A lysine stands out among the glutamates on one helical face of a bacterial DUF3303 domain-containing protein, the target of the nanobody examined here. Nothing was tested at the bench: all structures and all effects on binding were computed.

Target sequence: MGLVVAPVLKGMEEEWKNWILKMKGEKKKDWDELNKRYSLTRHDVWAVETPNGLMAVVLHEGPGAESFMHDVAVSDHPIDILMKENIEKCHGMDMNAPPSGPMPEKLI

Starting nanobody sequence: QVQLQESGGGLVQAGGSLRLSCAVSGITVSTTSMYWYRQAPGKQRELVAIISKKGYLDYADSAKGRFTISRDNTKNTVYLQMDNLKPEDTAVYYCNAFVKGSQYWGQGTQVTVSS

Backbone model:
């Protein structure tokens, strides 16, 4: 299981949501194939409004969940490239850099 | 120093075509993800088209089938071909690059589509 919690940069909220909705709609086949390629049985995306801005909460489950963020970072698959560009632009992340902070700790 | 300069906007009648250009310096368009955005009066800036650093293309639903993003690596220039223009396409169009956590924007070019 992998949990990702990342702020959405100010001014990128609508672009971030539109990308996610595109994966739910017209790119649904690409989304499902991505989850199959990475052996994800669950790939949920939540939008959480907070006093400090919009937060994305992403849950990965399945045999590939623990390594997914690393594996997708090195992928050249077309939809993976477009997804990484959205993540980097909307969250201000570098997918090929070490994490900027500790990973979420699972307590129970 | 990264600079982006748009050109090619203007007044066009509905059903017409325009080709926007974005001249880029300070970065290489062939290895940089490049974007076209637009902003209509009173609205938020919206994404129109992407050409990824690997050359893959994507478009907003409103642009599919009518707009084509491309690049000319020898001129370090990105284009937006806009066909079958509609009054709702009226906006300022911006070229954008995202490089190492920083966004770079052009000054914008006005596109006005009359009925």
């Amino acid at each position: 299981m992998g949990l990702v919690v990342a702020p959405v940069l100010k001014g990128m909220e609508e672009e971030w949501k539109n990308w996610i909705l595109k994966m739910k709609g017209e790119k649904k086949k690409d989304w499902d194939e991505l989850n199959k390629r990475y052996s994800l049985t669950r790939h949920d995306v939540w939008a959480v409004e907070t006093p400090n801005g919009l937060m994305a909460v992403v849950l990965h489950e399945g045999p590939g969940a623990e390594s997914f963020m690393h594996d997708v970072a090195v992928s050249d698959h077309p939809i993976d490239i477009l997804m990484k560009e959205n993540i980097e632009k909307c969250h201000g992340m570098d997918m090929n850099a070490p994490p900027s902070g500790p990973m979420p700790e699972k307590l129970i | 120093q990264v600079q982006l300069q748009e050109s090619g906007g203007g007044l066009v009648q509905a059903g017409g075509s325009l080709r926007l250009s974005c001249a880029v310096s300070g970065i290489t368009v062939s290895t940089t993800s490049m974007y076209w955005y637009r902003q209509a009066p009173g609205k938020q800036r919206e994404l129109v088209a992407i050409i990824s650093k690997k050359g893959y293309l994507d478009y907003a639903d409103s642009a599919k089938g009518r707009f084509t993003i491309s690049r000319d690596n020898t001129k370090n220039t990105v284009y937006l071909q806009m066909d079958n223009l509609k009054p709702e396409d009226t906006a300022v169009y911006y070229c954008n690059a995202f490089v190492k956590g920083s966004q770079y924007w052009g000054q914008g070019t006005q596109v006005t589509v009359s009925s």

Residues are numbered sequentially along each chain, not by an antibody scheme. The lysine, target K89, was surrounded by nanobody Y35, Y37, N96, F98 and Q103. One helical turn away, target E85 formed hydrogen bonds with CDR1 and CDR2, and CDR2 also covered the nonpolar target residues P78, I81 and L82. Each variant was compared with the parent sequence, meaning the leading design at that point, initially the starting nanobody.

The first variant combined S33K in CDR1 with S52I in CDR2. S33 had formed a hydrogen bond with target E85, while S52 only grazed target I81 and E85. The pair was predicted to weaken binding. No reliable binding arrangement emerged, so the new contacts were unknown and neither change could be singled out.

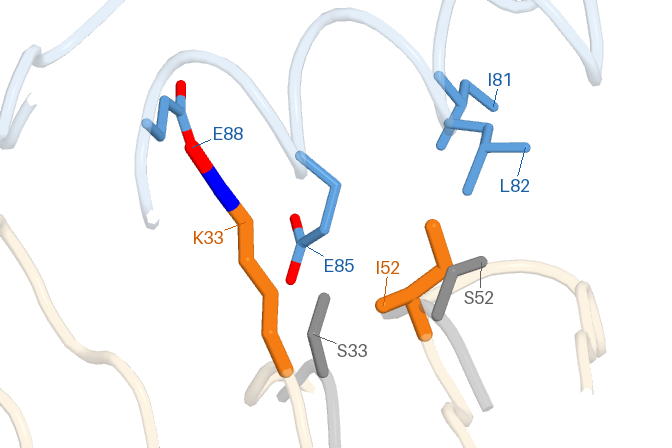
S33K and S52I near target I81, L82, E85 and E88, with old side chains gray, new ones orange and target residues blue. Dashes in these pictures mark polar contacts in a single prediction; a bond that most other predictions lack is treated as absent in the text.

The next variant paired S33R with Y56D, replacing the serine bonded to target E85 and a CDR2 tyrosine that rested on target P78 and I81. Predicted affinity decreased, and the complex again could not be modelled with confidence. Aspartate is a poor chemical match for a nonpolar patch, though either change could have been responsible.

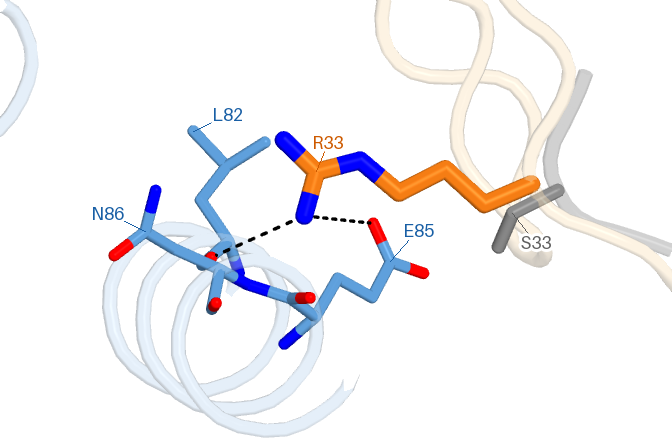
S33R beside target L82, E85 and N86.

S33R was then made alone, at the same contact with target E85. It was predicted to be damaging, with no dependable placement of the nanobody. Arginine can pair with glutamate, but a nearby opposite charge was evidently not enough in this sequence.

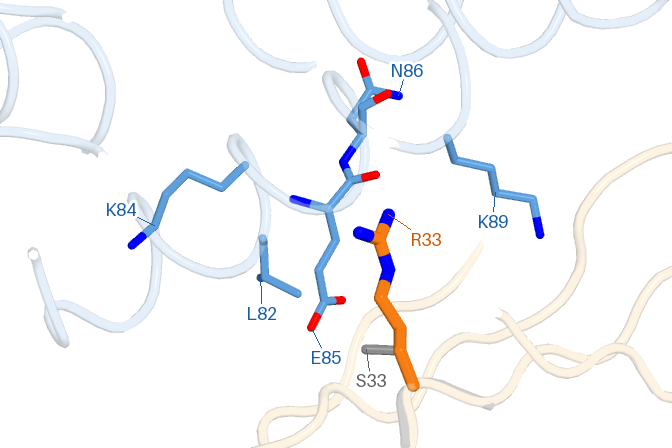
S33R, superimposed on the parent's pose, near target L82, K84, E85, N86 and K89.

K54E and Y56H altered CDR2, where K54 formed a salt bridge with target D76 and touched target I81, and Y56 covered target P78 and I81. This variant was predicted to bind more weakly, and its position on the target was uncertain. Glutamate might have been repelled by target D76, and histidine offers less nonpolar surface than tyrosine.

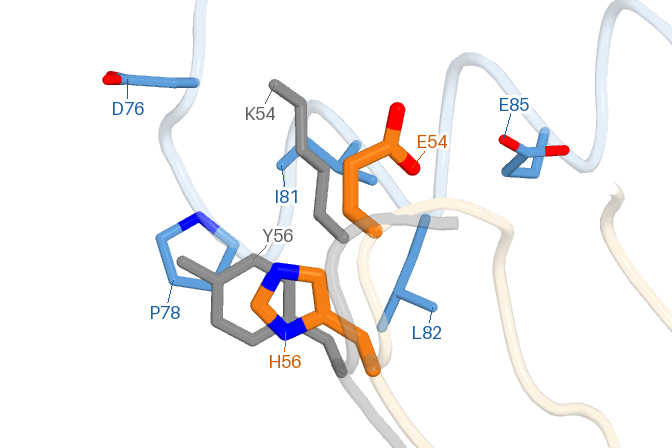
K54E and Y56H near target D76, P78, I81, L82 and E85.

Y35D replaced a CDR1 tyrosine that lay against target K89. The predicted effect was negative. Without a trustworthy model of the complex, there was no telling whether the aspartate reached the lysine.

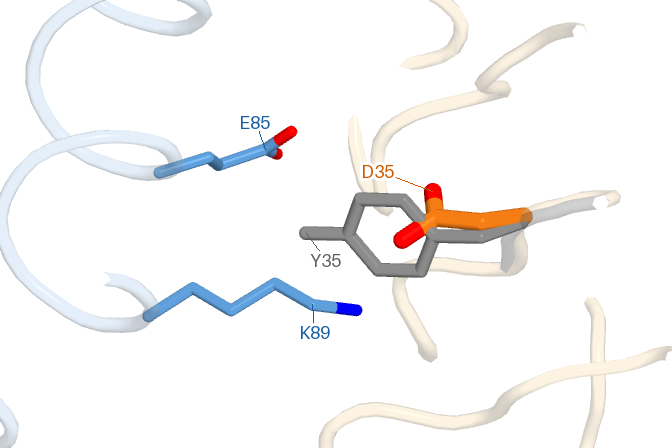
Y35D, superimposed on the parent's pose, with target E85 and K89.

Y56N, on its own, removed the ring that covered target P78 and I81. Predicted affinity fell, and no convincing arrangement was found. A short polar side chain probably could not cover this patch, which would also fit the results with aspartate and histidine.

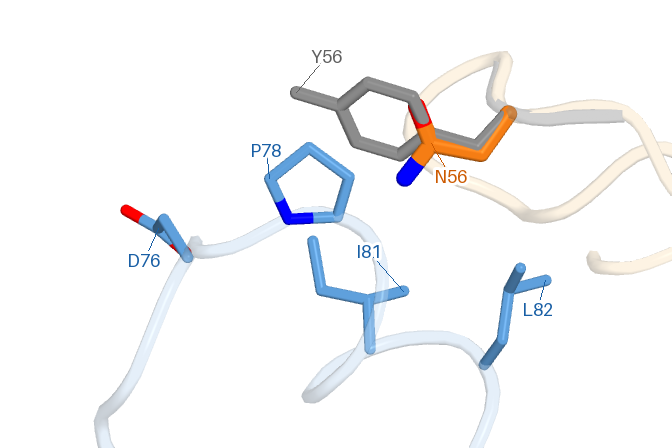
Y56N, superimposed on the parent's pose, near target D76, P78, I81 and L82.

S33R was next combined with K53S in CDR2. Both original residues formed hydrogen bonds with target E85, S33 from CDR1 and K53 through its backbone. The variant was predicted to bind much more tightly and became the parent sequence. R33 lay along target E85 and formed salt bridges with it and target E88. S53 kept the backbone bond and added a side-chain hydrogen bond to target E85, although nanobody K54 lost its salt bridge with target D76. Since S33R alone had been unfavorable, K53S made the difference, perhaps by removing a long, positive side chain that crowded or repelled the arginine. Whether K53S would have helped alone was not examined.

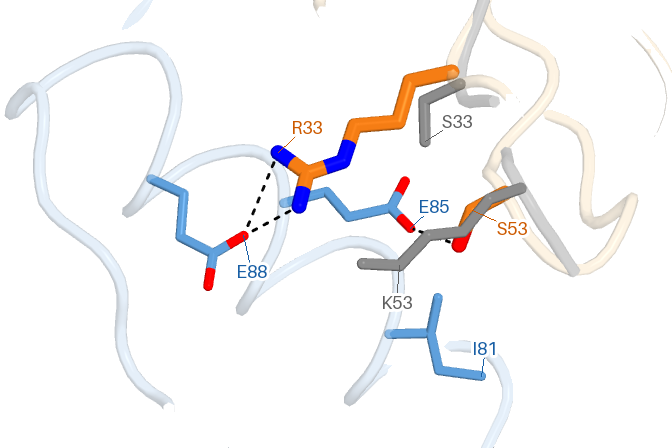
S33R and K53S with target I81, E85 and E88.

Y35D was then joined by Q103N in CDR3, replacing two side chains that leaned on target K89. The combination was predicted to be advantageous, and both changes were carried forward. D35 formed a salt bridge with that lysine, despite lying near the like charge of target E15, and N103 formed a hydrogen bond with it. Nanobody R33 gained a hydrogen bond to target N86 and lost its bridge to target E88. The contrast with Y35D alone could have come from Q103N or from the changes already made at 33 and 53.

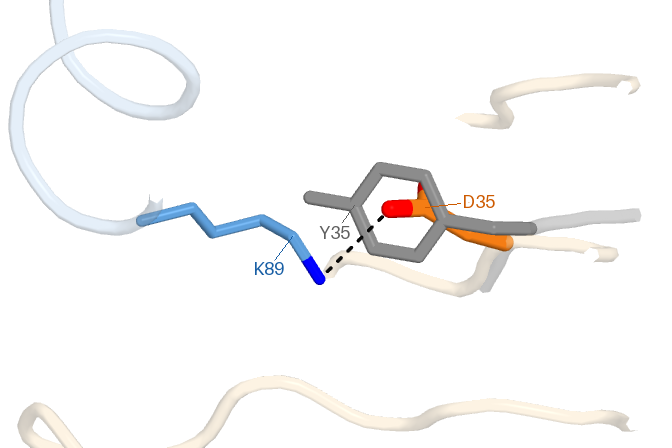
Y35D beside target K89.

D35G and S53A removed the carboxylate paired with target K89 and the hydroxyl bonded to target E85. Predicted affinity decreased sharply, and the nanobody could not be placed reliably. Neither new residue has a side chain able to form those bonds, a plausible cause, although the two losses could not be separated.

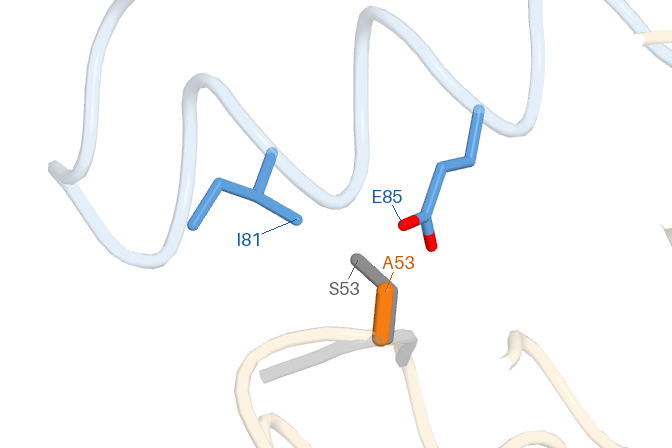
S53A, superimposed on the parent's pose, near target I81 and E85.

R33H replaced the arginine that lay against target E85 and K89, formed a salt bridge with the former and bonded to target N86. This was predicted to weaken binding. H33 still touched target E85 and formed a hydrogen bond with it, but the salt bridge and the bond to target N86 were gone. Being shorter and mostly uncharged, histidine probably did only part of the arginine's job.

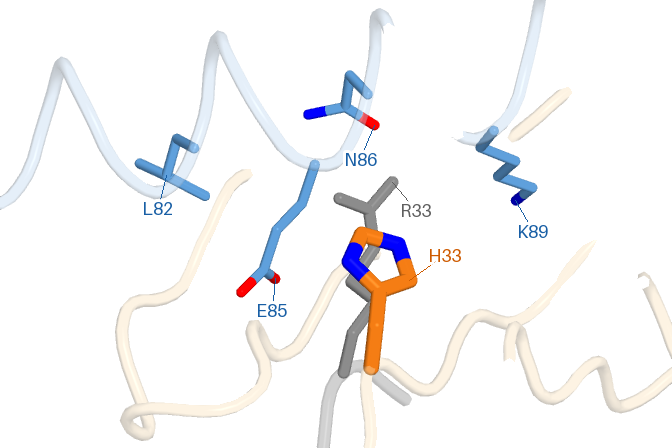
R33H among target L82, E85, N86 and K89.

D35T and S53M altered the salt bridge to target K89 and the serine bonded to target E85. The predicted effect was strongly negative. T35 scarcely reached the lysine, and M53 settled against target I81 and E85, with only its backbone hydrogen bond remaining. Nanobody R33 picked up a salt bridge with target E15, but the new contacts apparently did not repay the polar ones lost.

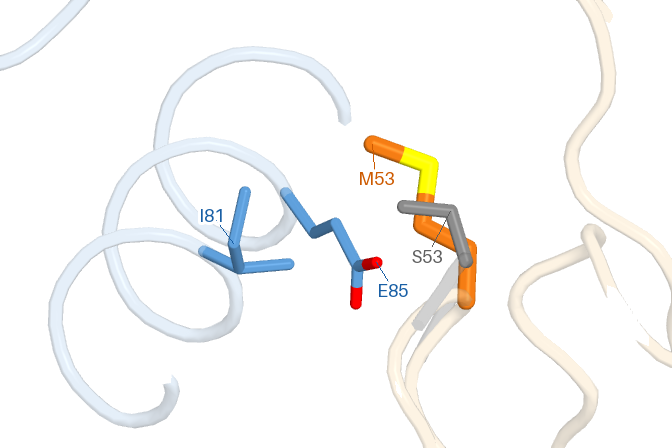
S53M beside target I81 and E85.

S52T and Y59W changed two CDR2 residues: S52 brushed target I81, L82 and E85, and Y59 bonded to target K22 through its backbone. The pair was predicted to be tolerated, with no clear gain, and was not kept. T52 made fuller contact with target I81 and L82, while W59 retained the backbone bond, which needs no particular side chain. The added contact did not show up as a predicted benefit.

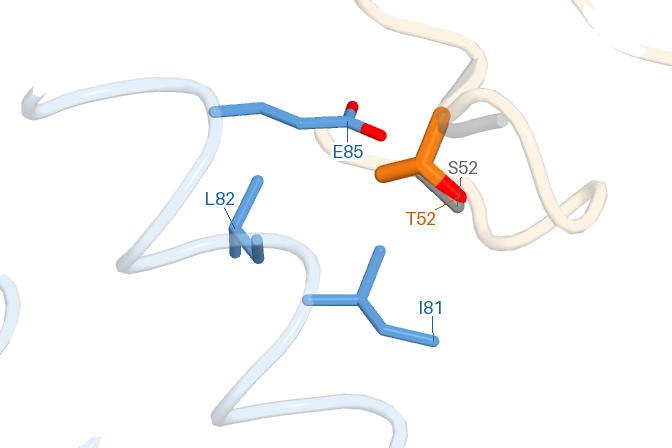
S52T near target I81, L82 and E85.

G101L put a side chain on a CDR3 residue that had no consistent contact with the target. Predicted affinity increased, and this variant became the parent sequence. L101 nestled against target E88 and the loop formed by target G92, M93 and D94. The leucine probably helped by burying unused surface at the edge of the site, and here the gain belonged to a single change.

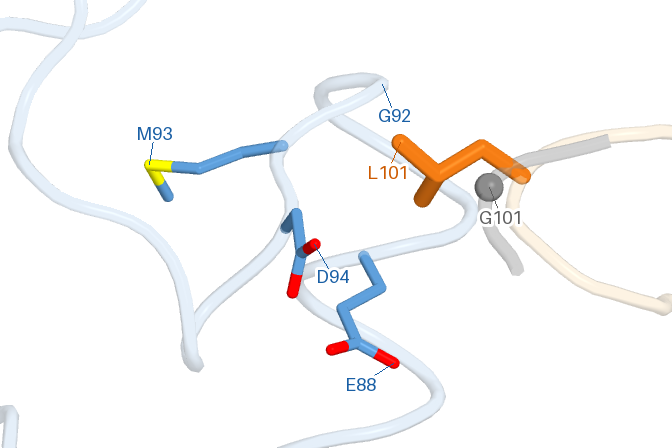
G101L with target E88, G92, M93 and D94.

S53K was combined with F98H in CDR3. S53 bonded to target E85 through both backbone and side chain, and F98 rested on target E88 and K89. The variant was predicted to bind far more weakly. K53 kept only the backbone bond, H98 touched the same residues as the phenylalanine, and nanobody Y56 lost contact with target I81. This echoed the earlier unfavorable pairing of R33 with K53, though the more polar ring at 98 may have contributed.

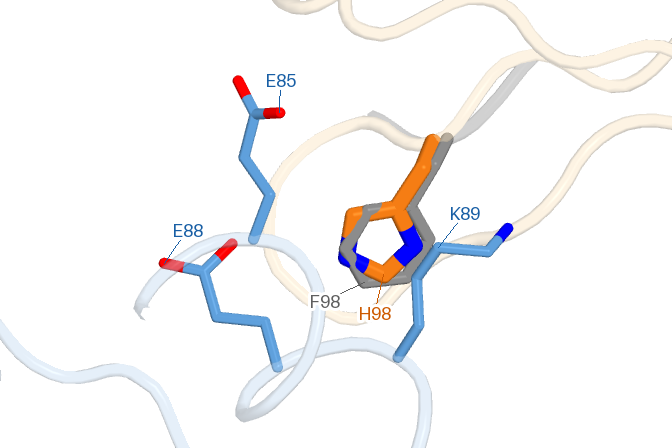
F98H near target E85, E88 and K89.

S53N and L57F replaced the serine bonded to target E85 and a CDR2 leucine that only skimmed target L82. Predicted affinity was essentially unchanged, and the parent sequence stayed. N53 preserved both the backbone and side-chain hydrogen bonds, while F57 remained marginal to the interface. Position 53 thus seemed to accept another compact hydrogen bond donor.

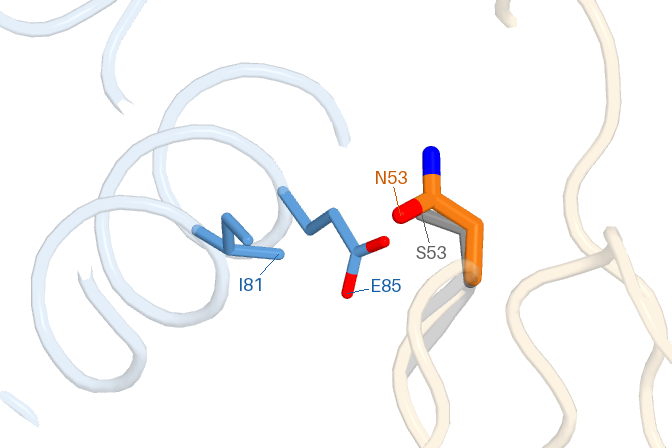
S53N beside target I81 and E85.

R33S restored the original serine in place of the arginine that engaged target E85 and N86. The change was predicted to be severely damaging. S33 hardly reached target E85, and distant contacts shifted: nanobody Y37 and L47 lost interactions with target E15, and nanobody D58 lost its salt bridge with target K22, while new framework contacts appeared. The arginine therefore seemed to hold the whole nanobody in position in this background.

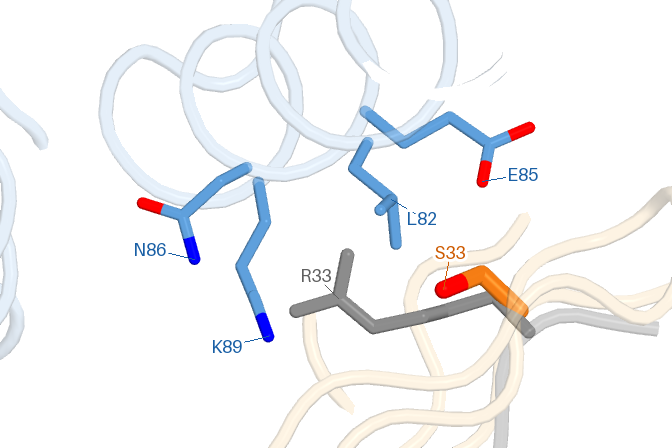
R33S near target L82, E85, N86 and K89.

Y56R replaced the tyrosine lying over target P78 and I81. It was predicted to be tolerated without a clear advantage, and was not adopted. R56 lay across target P78, I79 and L82 and formed a salt bridge with target D30, while approaching the like charge of target K27. Its long aliphatic stem may have supplied the cover that shorter polar residues could not, although those were tried in an earlier parent sequence.

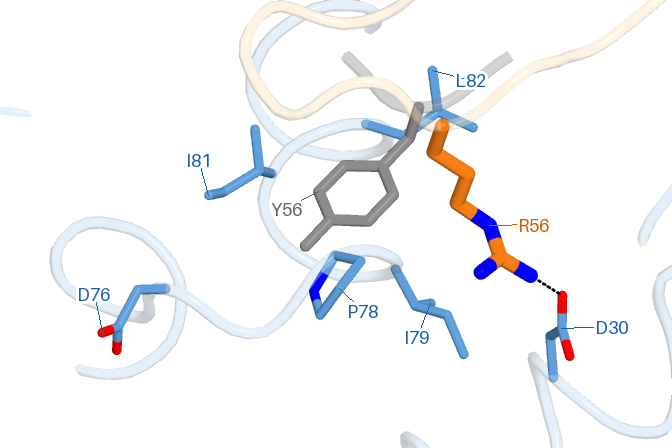
Y56R among target D30, D76, P78, I79, I81 and L82.

The best design overall carried S33R, Y35D, K53S, G101L and Q103N. It had a confidently modelled interface and was predicted to bind much more tightly than the starting nanobody.

Final nanobody sequence: QVQLQESGGGLVQAGGSLRLSCAVSGITVSTTRMDWYRQAPGKQRELVAIISSKGYLDYADSAKGRFTISRDNTKNTVYLQMDNLKPEDTAVYYCNAFVKLSNYWGQGTQVTVSS

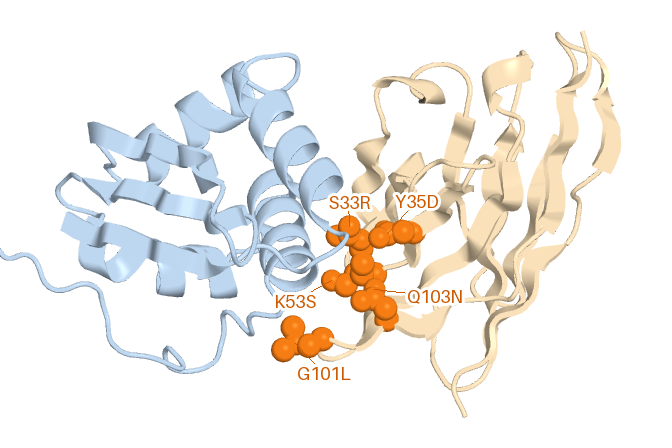
The final complex, with the target pale blue, the nanobody pale orange and side chains that differ from the start shown as orange spheres.

For this target, the predictions favored surrounding target E85 with arginine at nanobody position 33 and a compact hydrogen bond donor, serine or asparagine, at 53. At target K89 they favored D35, introduced together with N103, although the latter's hydrogen bond did not persist in the final model. Nanobody Y37, N96 and F98 supplied the other close contacts with that lysine. Position 56 called for a large side chain over target P78 and its nonpolar neighbors, and position 101 benefited from leucine against the target loop at G92 to D94. Nanobody Y37 and L47 at target E15, D58 at target K22 and K27, and K64 at target E26 completed the interface but were never varied.

The predictions argued against shortening R33, pairing it with lysine at 53, placing short polar residues at 56, or giving up the polar bonds at 35 and 53 together. They also cautioned against judging a charge pair in isolation, since R33 and D35 were each unfavorable alone in the starting nanobody, yet both belonged to the design with the highest predicted affinity.